# Side chains at an antibody interface with a Roadblock/LAMTOR2 protein

Our target is a Roadblock/LAMTOR2 domain-containing protein from Mycobacteriaceae.

Target sequence: MSVSWRETASDDCQADFDALLDECIGIAANNLVRNWGLDPTAIAVDARGGKSVVMAEDSHGLSSREELVNSLRSSASAIRSFAIVSRVSDDSADTLIEIHLEHRDIAIQMVFPYEIPDSATFDLGTPRSAVADHRLFTREYR

Starting antibody Fv: VH: QVQLVQSGAEVKKPGASVKVSCKAFGYTSTKYIMHWVRQAPGQGLEWVGWILFNSDITNYAQKFQGRVTMTRDTSISTAYMELSRLRSDDTAVYYCARAINYLTPFDIWGQGTMVTVSS VL: DIQMTQSPSSVSASVGDRVTIACRASESIGIFLNWYQQRPGKAPQLLIYAAKRLESGVPSRFSGSGSGTDFTLTINSLQPEDFATYYCQQSFFSPNTFGGGTKLEIK

In silico complex, binder last:
């Protein structure tokens, strides 16, 4: 696990990622503890710190992560950072939450194992994190 | 038909708090954003903030930061807005309004709740 | 915050007239401009979204146009029930700011 982005990224990027991470975990906990499932959800932060939320639509069975990024593209010039929270599986069929964090300078993927031992408890395990490719702030938007 | 029905009018003294409710009928999904908008007598519309109904995530206009709290109860399809430390210029009709998602308009509005702040 | 400037602040017109209301954003908002109608004593109702798209049930005499910073609401052949205040609103930036309103008075 790397902590380098917490030490080398700008103060604004670190603050954004900390807030986005907490909020994404909150979305996951609220939905998964209630057994509502977890459709992909994005949170975006604008230049003034204002927040926007994009929720995946279940109609037509389309990839919701690509749709979330596409929805943000219409306003990419106004967004300074965003995150996407999803439920994913790896090869071991473990139950995992993936959070993609993206700022113009860096993108980070974090993957958390989790457990729901009872109807009121949401336990996160130790995350794996890595530098990721930008999904929104590609070269043409930077 | 989706409807938003708000709680009744309130009369408050300066320094008090008010909590307005907004119940959704005819829509079973929790995937929407509830906005709150107010209108002082004879004035225009002023955005207060929003809450994501399937979570506790909120976003408040800077003017109300520290005085407004938005909550929801998904079991009864109800959103709430509480405004504290009321003053006379908080006298307004308070509306709830639904947006289905990011960038979407406010397609359904509640009937409004008059809040009068006077000594 | 993005400033939304409506003009005129009020307009007086006769039944059958064509009325045009302007809305200007202080920064580009693309097409993410909505129009609401508020009749006296009532909640606002969505009229037009995405600059030019009519909400279901809205008469075809209403039309919207524009993109970027300059937008227009047009009412062709004004009817008595169109006496109301009209608001533009941008949904691109947070906060989702409203214009100051245009009161349409029927002469």
């Amino acid at each position: 696990m790397s902590v380098s982005w917490r030490e080398t990224a700008s103060d604004d990027c670190q603050a954004d990622f900390d807030a986005l991470l907490d909020e994404c975990i909150g979305i996951a906990a609220n939905n998964l503890v209630r057994n509502w499932g977890l459709d992909p959800t994005a949170i975006a932060v604008d230049a003034r710190g204002g927040k926007s939320v994009v929720m995946a639509e279940d109609s037509h069975g389309l990839s919701s992560r690509e749709e979330l990024v596409n929805s943000l593209r219409s306003s990419a010039s106004a967004i300074r950072s965003f995150a996407i929270v999803s439920r994913v599986s790896d090869d071991s069929a473990d139950t995992l939450i993936e959070i993609h964090l993206e700022h113009r300078d860096i993108a980070i993927q974090m993957v958390f194992p989790y457990e729901i031992p009872d109807s009121a408890t949401f336990d996160l395990g130790t995350p794996r994190s890595a530098v990721a490719d930008h999904r929104l702030f590609t070269r043409e938007y930077r | 038909q989706v409807q938003l029905v708000q709680s009744g009018a309130e009369v408050k003294k300066p320094g008090a708090s008010v909590k307005v409710s907004c119940k959704a009928f005819g829509y079973t999904s929790t995937k929407y954003i509830m906005h709150w908008v107010r209108q002082a007598p004879g004035q225009g519309l002023e955005w207060v903030g929003w809450i994501l109904f399937n979570s506790d995530i909120t976003n408040y206009a800077q003017k109300f930061q520290g005085r407004v709290t938005m909550t929801r109860d998904t079991s009864i399809s109800t959103a709430y807005m509480e405004l504290s430390r009321l003053r006379s210029d908080d006298t307004a009709v308070y509306y709830c309004a639904r947006a289905i998602n990011y960038l979407t308009p406010f397609d359904i509005w509640g009937q409004g709740t008059m809040v009068t702040v006077s000594s | 915050d993005i400033q939304m400037t409506q003009s005129p602040s009020s307009v007086s017109a006769s039944v059958g007239d064509r009325v045009t209301i302007a809305c200007r954003a202080s920064e580009s908002i693309g097409i993410f401009l909505n129009w609401y109608q508020q009749r006296p004593g009532k909640a606002p109702q969505l009229l037009i979204y995405a600059a030019k798209r009519l909400e279901s049930g809205v008469p075809s005499r209403f039309s919207g146009s524009g993109s970027g910073t300059d937008f227009t609401l047009t009412i062709n052949s004004l009817q008595p029930e169109d006496f109301a205040t009209y608001y533009c609103q941008q949904s691109f930036f947070s906060p989702n700011t409203f214009g100051g309103g245009t009161k349409l008075e029927i002469k």

All structures and effects here are computed, not measured, with each effect resting on how a structure prediction model rates the interface.

## 1. L:F93Y

We begin with L:F93Y, which ranks far lower than the start. H: and L: mark the antibody's heavy and light chains, each numbered sequentially, and target residues have no prefix. In CDR-L3, L:F93 rests against A78. Tyrosine adds only a hydroxyl, yet the variant cannot be placed reliably on the target, so we have no contacts to explain the drop. The start remains our parent sequence, the best design so far.

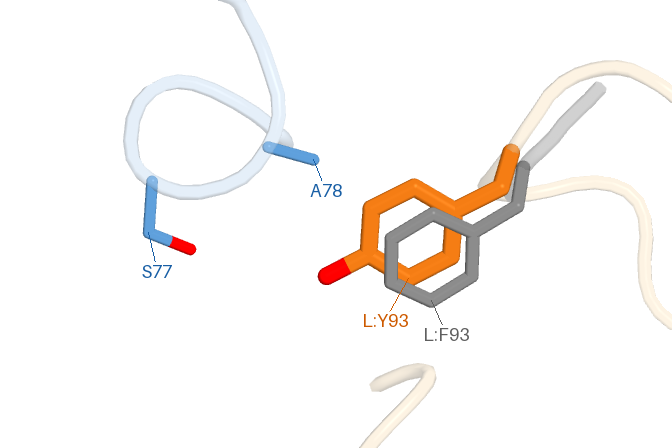
L:F93Y is laid onto the parent's pose near S77 and A78, with the old side chain gray, the new one orange and target residues blue. The close-ups each come from a single predicted structure, whose polar contacts are dashed; the discussion ignores those that don't recur across predictions.

## 2. H:T30N + L:F92T

With H:T30N + L:F92T, predicted binding is improved. In CDR-H1, threonine only grazes W36, whereas asparagine settles against it. In CDR-L3, phenylalanine lies against S75 and A78, and the smaller threonine just brushes S75. Meanwhile, H:N54 gains contact with W36, and H:S55 with the target's N30. A closer fit around W36 may outweigh the lost ring, but we cannot separate the two changes. Both go forward.

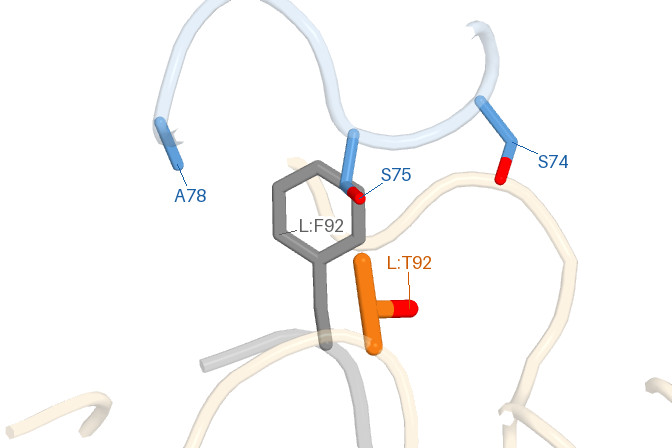
L:F92T is shown with target residues S74, S75 and A78.

## 3. L:K52D

Next is L:K52D, and the calculation favors it. This CDR-L2 position has no lasting contact with the target as either lysine or aspartate, so contacts do not explain the gain. Reversing the charge might act at a distance or alter the loop's conformation. The aspartate joins the parent sequence.

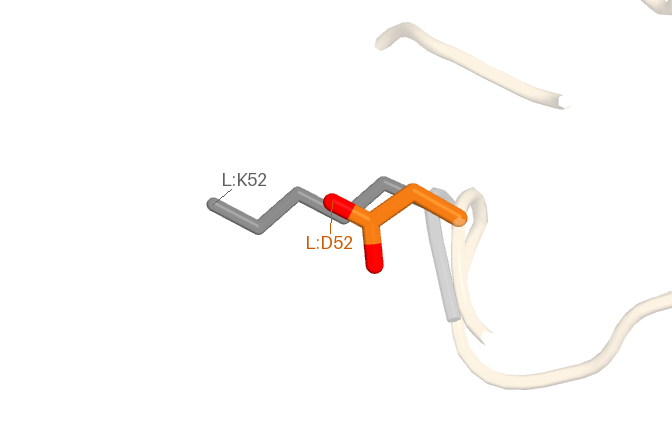
L:K52D is shown with no target residue close enough to draw.

## 4. H:I57R + H:I100V

The variant H:I57R + H:I100V is expected to be a much weaker binder. In CDR-H2, H:I57 nestles against E23, I27 and I43. Arginine forms a salt bridge with E23 and still meets I27, but leaves I43. In CDR-H3, isoleucine and valine alike hardly reach M55.

Notice that the pose shifts, separating H:N30 from W36, H:I33 from V53 and H:N54 from N31. A long, charged side chain may fit this partly hydrophobic patch poorly, though this pair cannot establish that. We keep neither change.

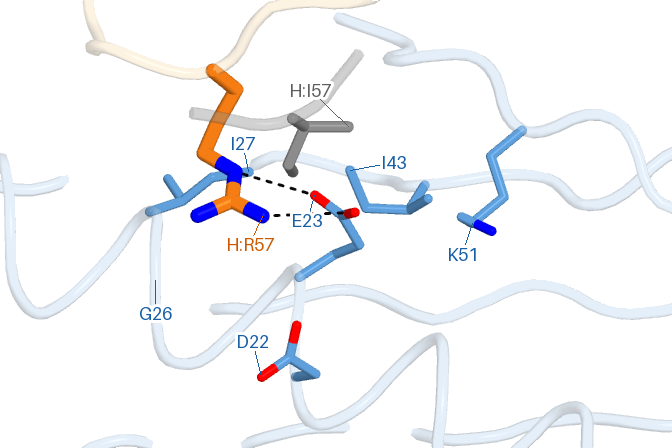
H:I57R appears among target residues D22, E23, I27 and I43.

## 5. H:N101M

Now take H:N101M, for which predicted binding is sharply reduced. In the parent sequence, this CDR-H3 asparagine lies against M55 and hydrogen-bonds to its backbone. With methionine, no dependable pose emerges. A compact polar amide plausibly suits this target strand better than a hydrophobic side chain does. Asparagine stays.

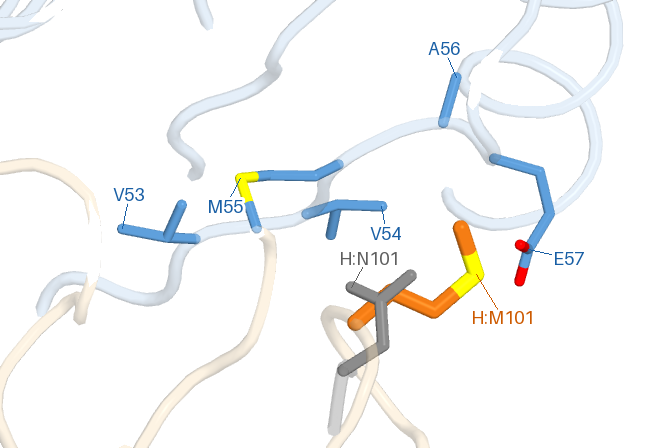
H:N101M is shown beside target residues V53 through E57.

## 6. H:N54D + H:Y102W

H:N54D + H:Y102W is strongly disfavored by the calculation. In CDR-H2, H:N54 touches N31 and W36, and its backbone hydrogen-bonds to N31. In CDR-H3, H:Y102 fits among S52, V54, S71 and L72 and hydrogen-bonds to S75.

The variant's placement is uncertain, so we can only infer a cause. Aspartate would bring a charge beside W36, while tryptophan is bulkier than tyrosine and lacks its hydroxyl. Either could be costly, and both are dropped.

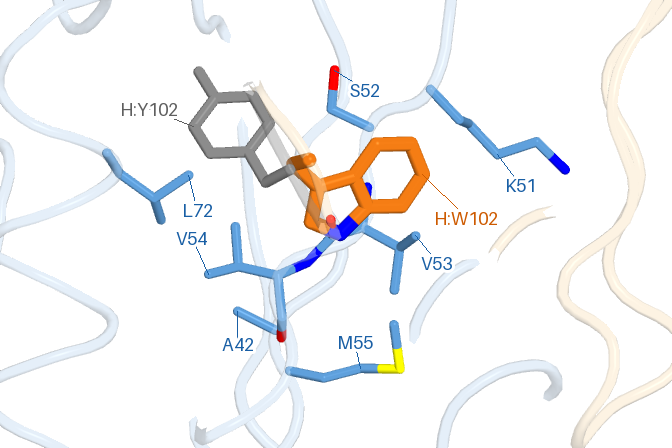
H:Y102W is laid onto the parent's pose near target residues S52, V53, V54 and L72.

## 7. H:N30T + H:L52K

Combining H:N30T + H:L52K gives a variant that ranks far lower. In the parent sequence, H:N30 leans on W36, and H:L52 in CDR-H2 covers I27, V53 and M55. The variant has no trustworthy pose. Burying lysine's charge against those hydrophobic residues is a likely penalty, although the return to threonine may contribute. The parent sequence stands.

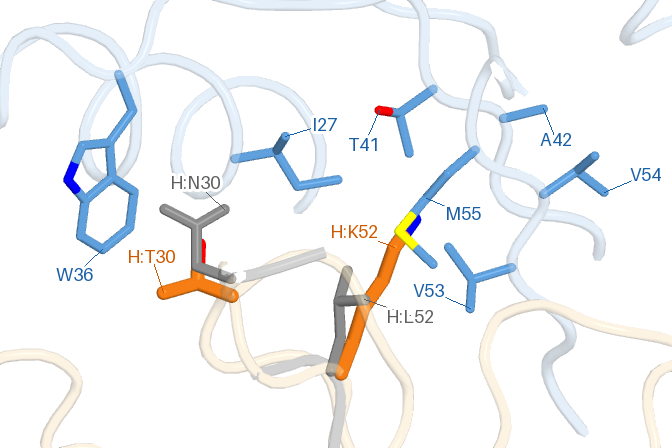
H:N30T + H:L52K is laid onto the parent's pose with target residues I27, W36, V53 and M55.

## 8. H:P105G + L:F93Y

We come to H:P105G + L:F93Y, which ranks higher. Tyrosine retains phenylalanine's contact with A78 and also reaches D46. In CDR-H3, neither proline nor glycine steadily touches the target. Elsewhere, H:K31 leaves M55 and the A56 backbone to hydrogen-bond with the backbone of W36 and G37. H:W50 gains a hydrogen bond to the K51 backbone, and H:I33 loses M55.

Remember that L:F93Y alone ranks far lower in the starting sequence. Glycine's flexibility may let the interface resettle around tyrosine, or earlier changes, such as the adjacent L:F92T, may make room. We carry both changes forward without crediting either alone.

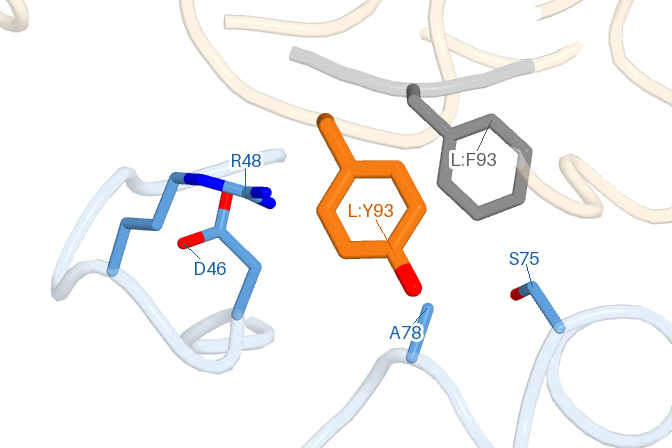
L:F93Y is shown with target residues D46, R48, S75 and A78.

## 9. H:N101L + H:Y102R

For H:N101L + H:Y102R, predicted binding is greatly reduced. In the current parent sequence, H:N101 sits against V54. H:Y102 contacts S52, V54 and L72, hydrogen-bonds to S75, and pairs backbone to backbone with V53. The model finds no convincing arrangement for the variant. Losing the amide, or replacing a ring with a charge on this largely nonpolar surface, could unseat the loop. Neither change is kept.

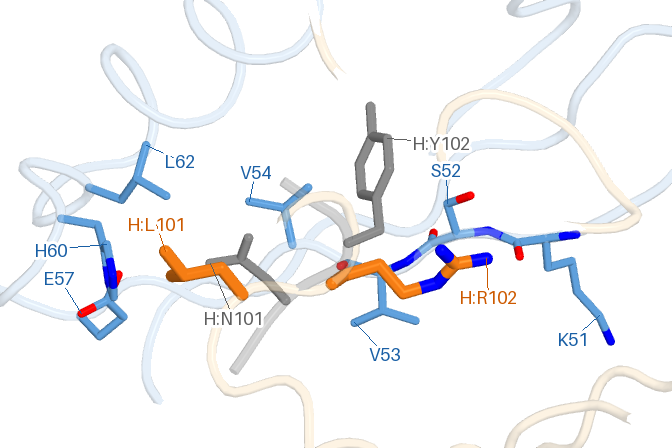
H:N101L + H:Y102R is laid onto the parent's pose near target residues S52, V53, V54 and E57.

## 10. H:S55A + H:I100T

H:S55A + H:I100T leaves predicted binding essentially unchanged. In CDR-H2, alanine meets I27 just as serine does. In CDR-H3, threonine replaces isoleucine's nonpolar contact with E57 by a hydrogen bond. Such a bond may only repay the cost of taking polar groups out of water, or the two changes may offset each other. We stay with the parent sequence.

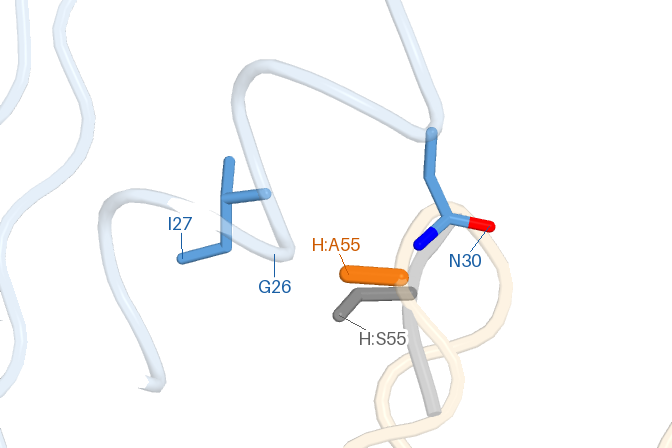
H:S55A appears beside target residues G26, I27 and N30.

## 11. H:N101L

On its own, H:N101L ranks far lower. Asparagine contacts V54, while leucine leaves us without a reliable complex. You might expect leucine to suit a neighboring valine, but it fares as methionine does. Together, these results suggest that asparagine's polarity or shape matters, perhaps in holding CDR-H3 against the strand. We retain it.

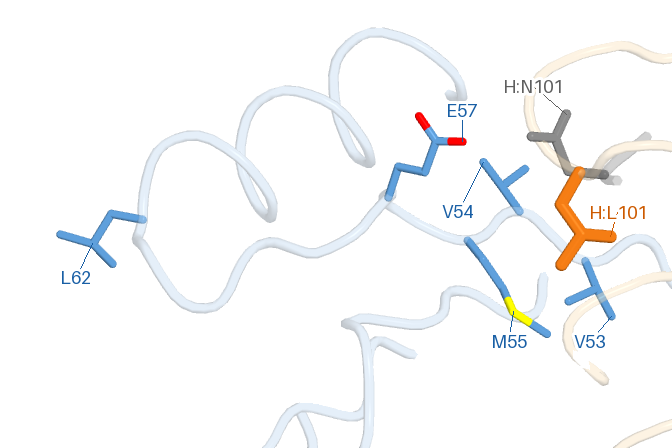
H:N101L is shown with target residues V53, V54, M55, E57 and L62.

## 12. H:N30S

With H:N30S, the ranking is about the same. Serine lies against W36, as asparagine does, so this CDR-H1 position appears to accept either small polar residue without needing the amide. The parent sequence keeps asparagine.

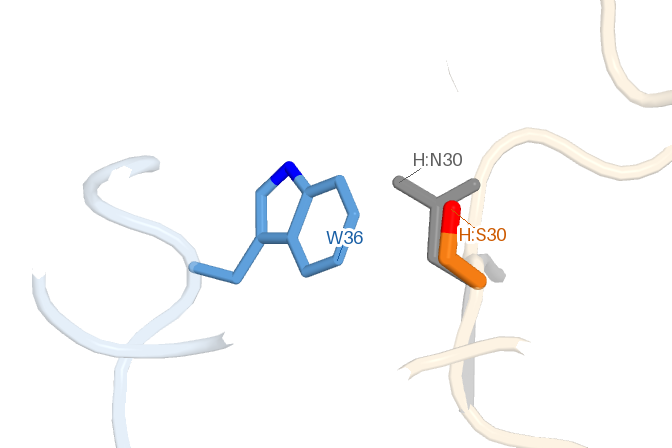
H:N30S is shown next to target residue W36.

## 13. H:I57R

Here is H:I57R alone, and the calculation strongly disfavors it. Isoleucine contacts E23 and I27. Arginine stays against E23 and forms salt bridges with it and D22, but gives up I27. Although H:S55 gains the target's N30 and H:L103 gains S71, H:K31 loses its hydrogen bonds to W36 and G37, and H:I100 loses E57.

Both arginine variants thus gain ionic contact while disturbing distant parts of the interface, which probably costs more than it returns. Isoleucine stays.

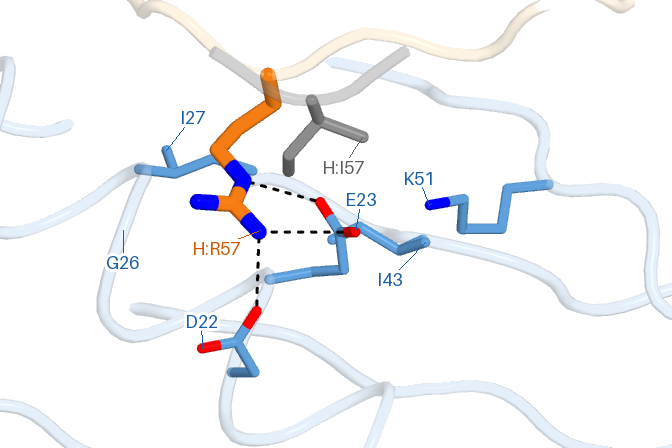
H:I57R is drawn with target residues D22, E23, I27 and I43.

## 14. H:N30T + H:N54S

The variant H:N30T + H:N54S is expected to be a weaker binder. Threonine preserves the contact of H:N30 with W36. H:N54, however, fits against N31 and W36 and hydrogen-bonds to N31 through both backbone and side chain, whereas serine only skims those residues and the target's N30. H:I33 regains M55, and H:K31 loses its bond to G37. Serine may be too short, though its effect is not isolated. We adopt neither change.

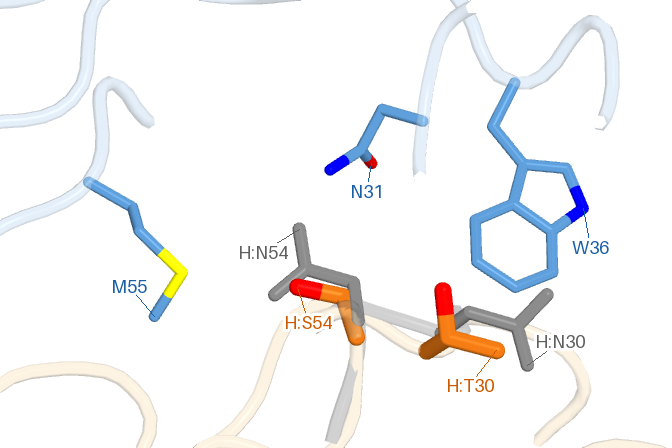
H:N30T + H:N54S is shown with target residues N31, W36 and M55.

## What the predictions favor

The best design is variant 8, which carries H:T30N + H:P105G + L:K52D + L:F92T + L:F93Y and ranks far higher than the start, with a confidently predicted interface.

Final sequence: VH: QVQLVQSGAEVKKPGASVKVSCKAFGYTSNKYIMHWVRQAPGQGLEWVGWILFNSDITNYAQKFQGRVTMTRDTSISTAYMELSRLRSDDTAVYYCARAINYLTGFDIWGQGTMVTVSS VL: DIQMTQSPSSVSASVGDRVTIACRASESIGIFLNWYQQRPGKAPQLLIYAADRLESGVPSRFSGSGSGTDFTLTINSLQPEDFATYYCQQSTYSPNTFGGGTKLEIK

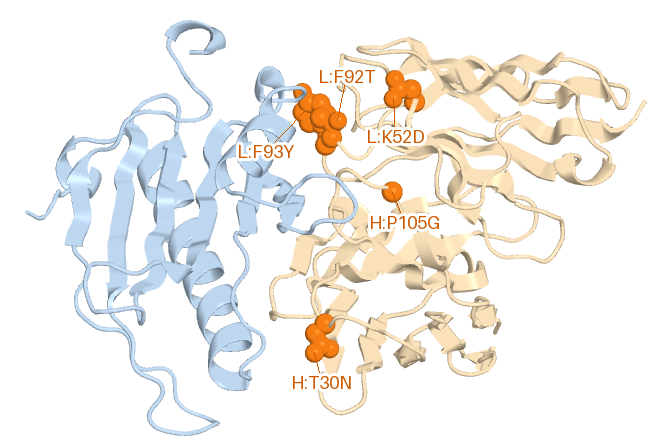
The whole final complex shows the target in pale blue and the binder in pale orange, with side chains that differ from the start as orange spheres.

So what does this target want? In CDR-H2, the predictions favor hydrophobic side chains: H:W50 against K51 and V53, H:L52 over I27, V53 and M55, and H:I57 beside I27. Around W36, they favor asparagine or serine at H:30, an amide at H:54 to hydrogen-bond with N31, and a pose in which H:K31 pairs with D39. In CDR-H3, they prefer asparagine at H:101 and tyrosine at H:102, lying along the strand around V54.

The light chain adds a modelled salt bridge from L:E27 to R48 and an aromatic ring at L:93 against A78. Tyrosine there is favored only in the company of other changes, including glycine at H:105. Aspartate is preferred to lysine at L:52, despite making no steady contact.

The predictions argue against methionine or leucine at H:101 and against arginine at H:57, even with its salt bridges. Less certainly, because those changes come in pairs, they also discourage charges at H:52, H:54 and H:102, and a shorter side chain at H:54.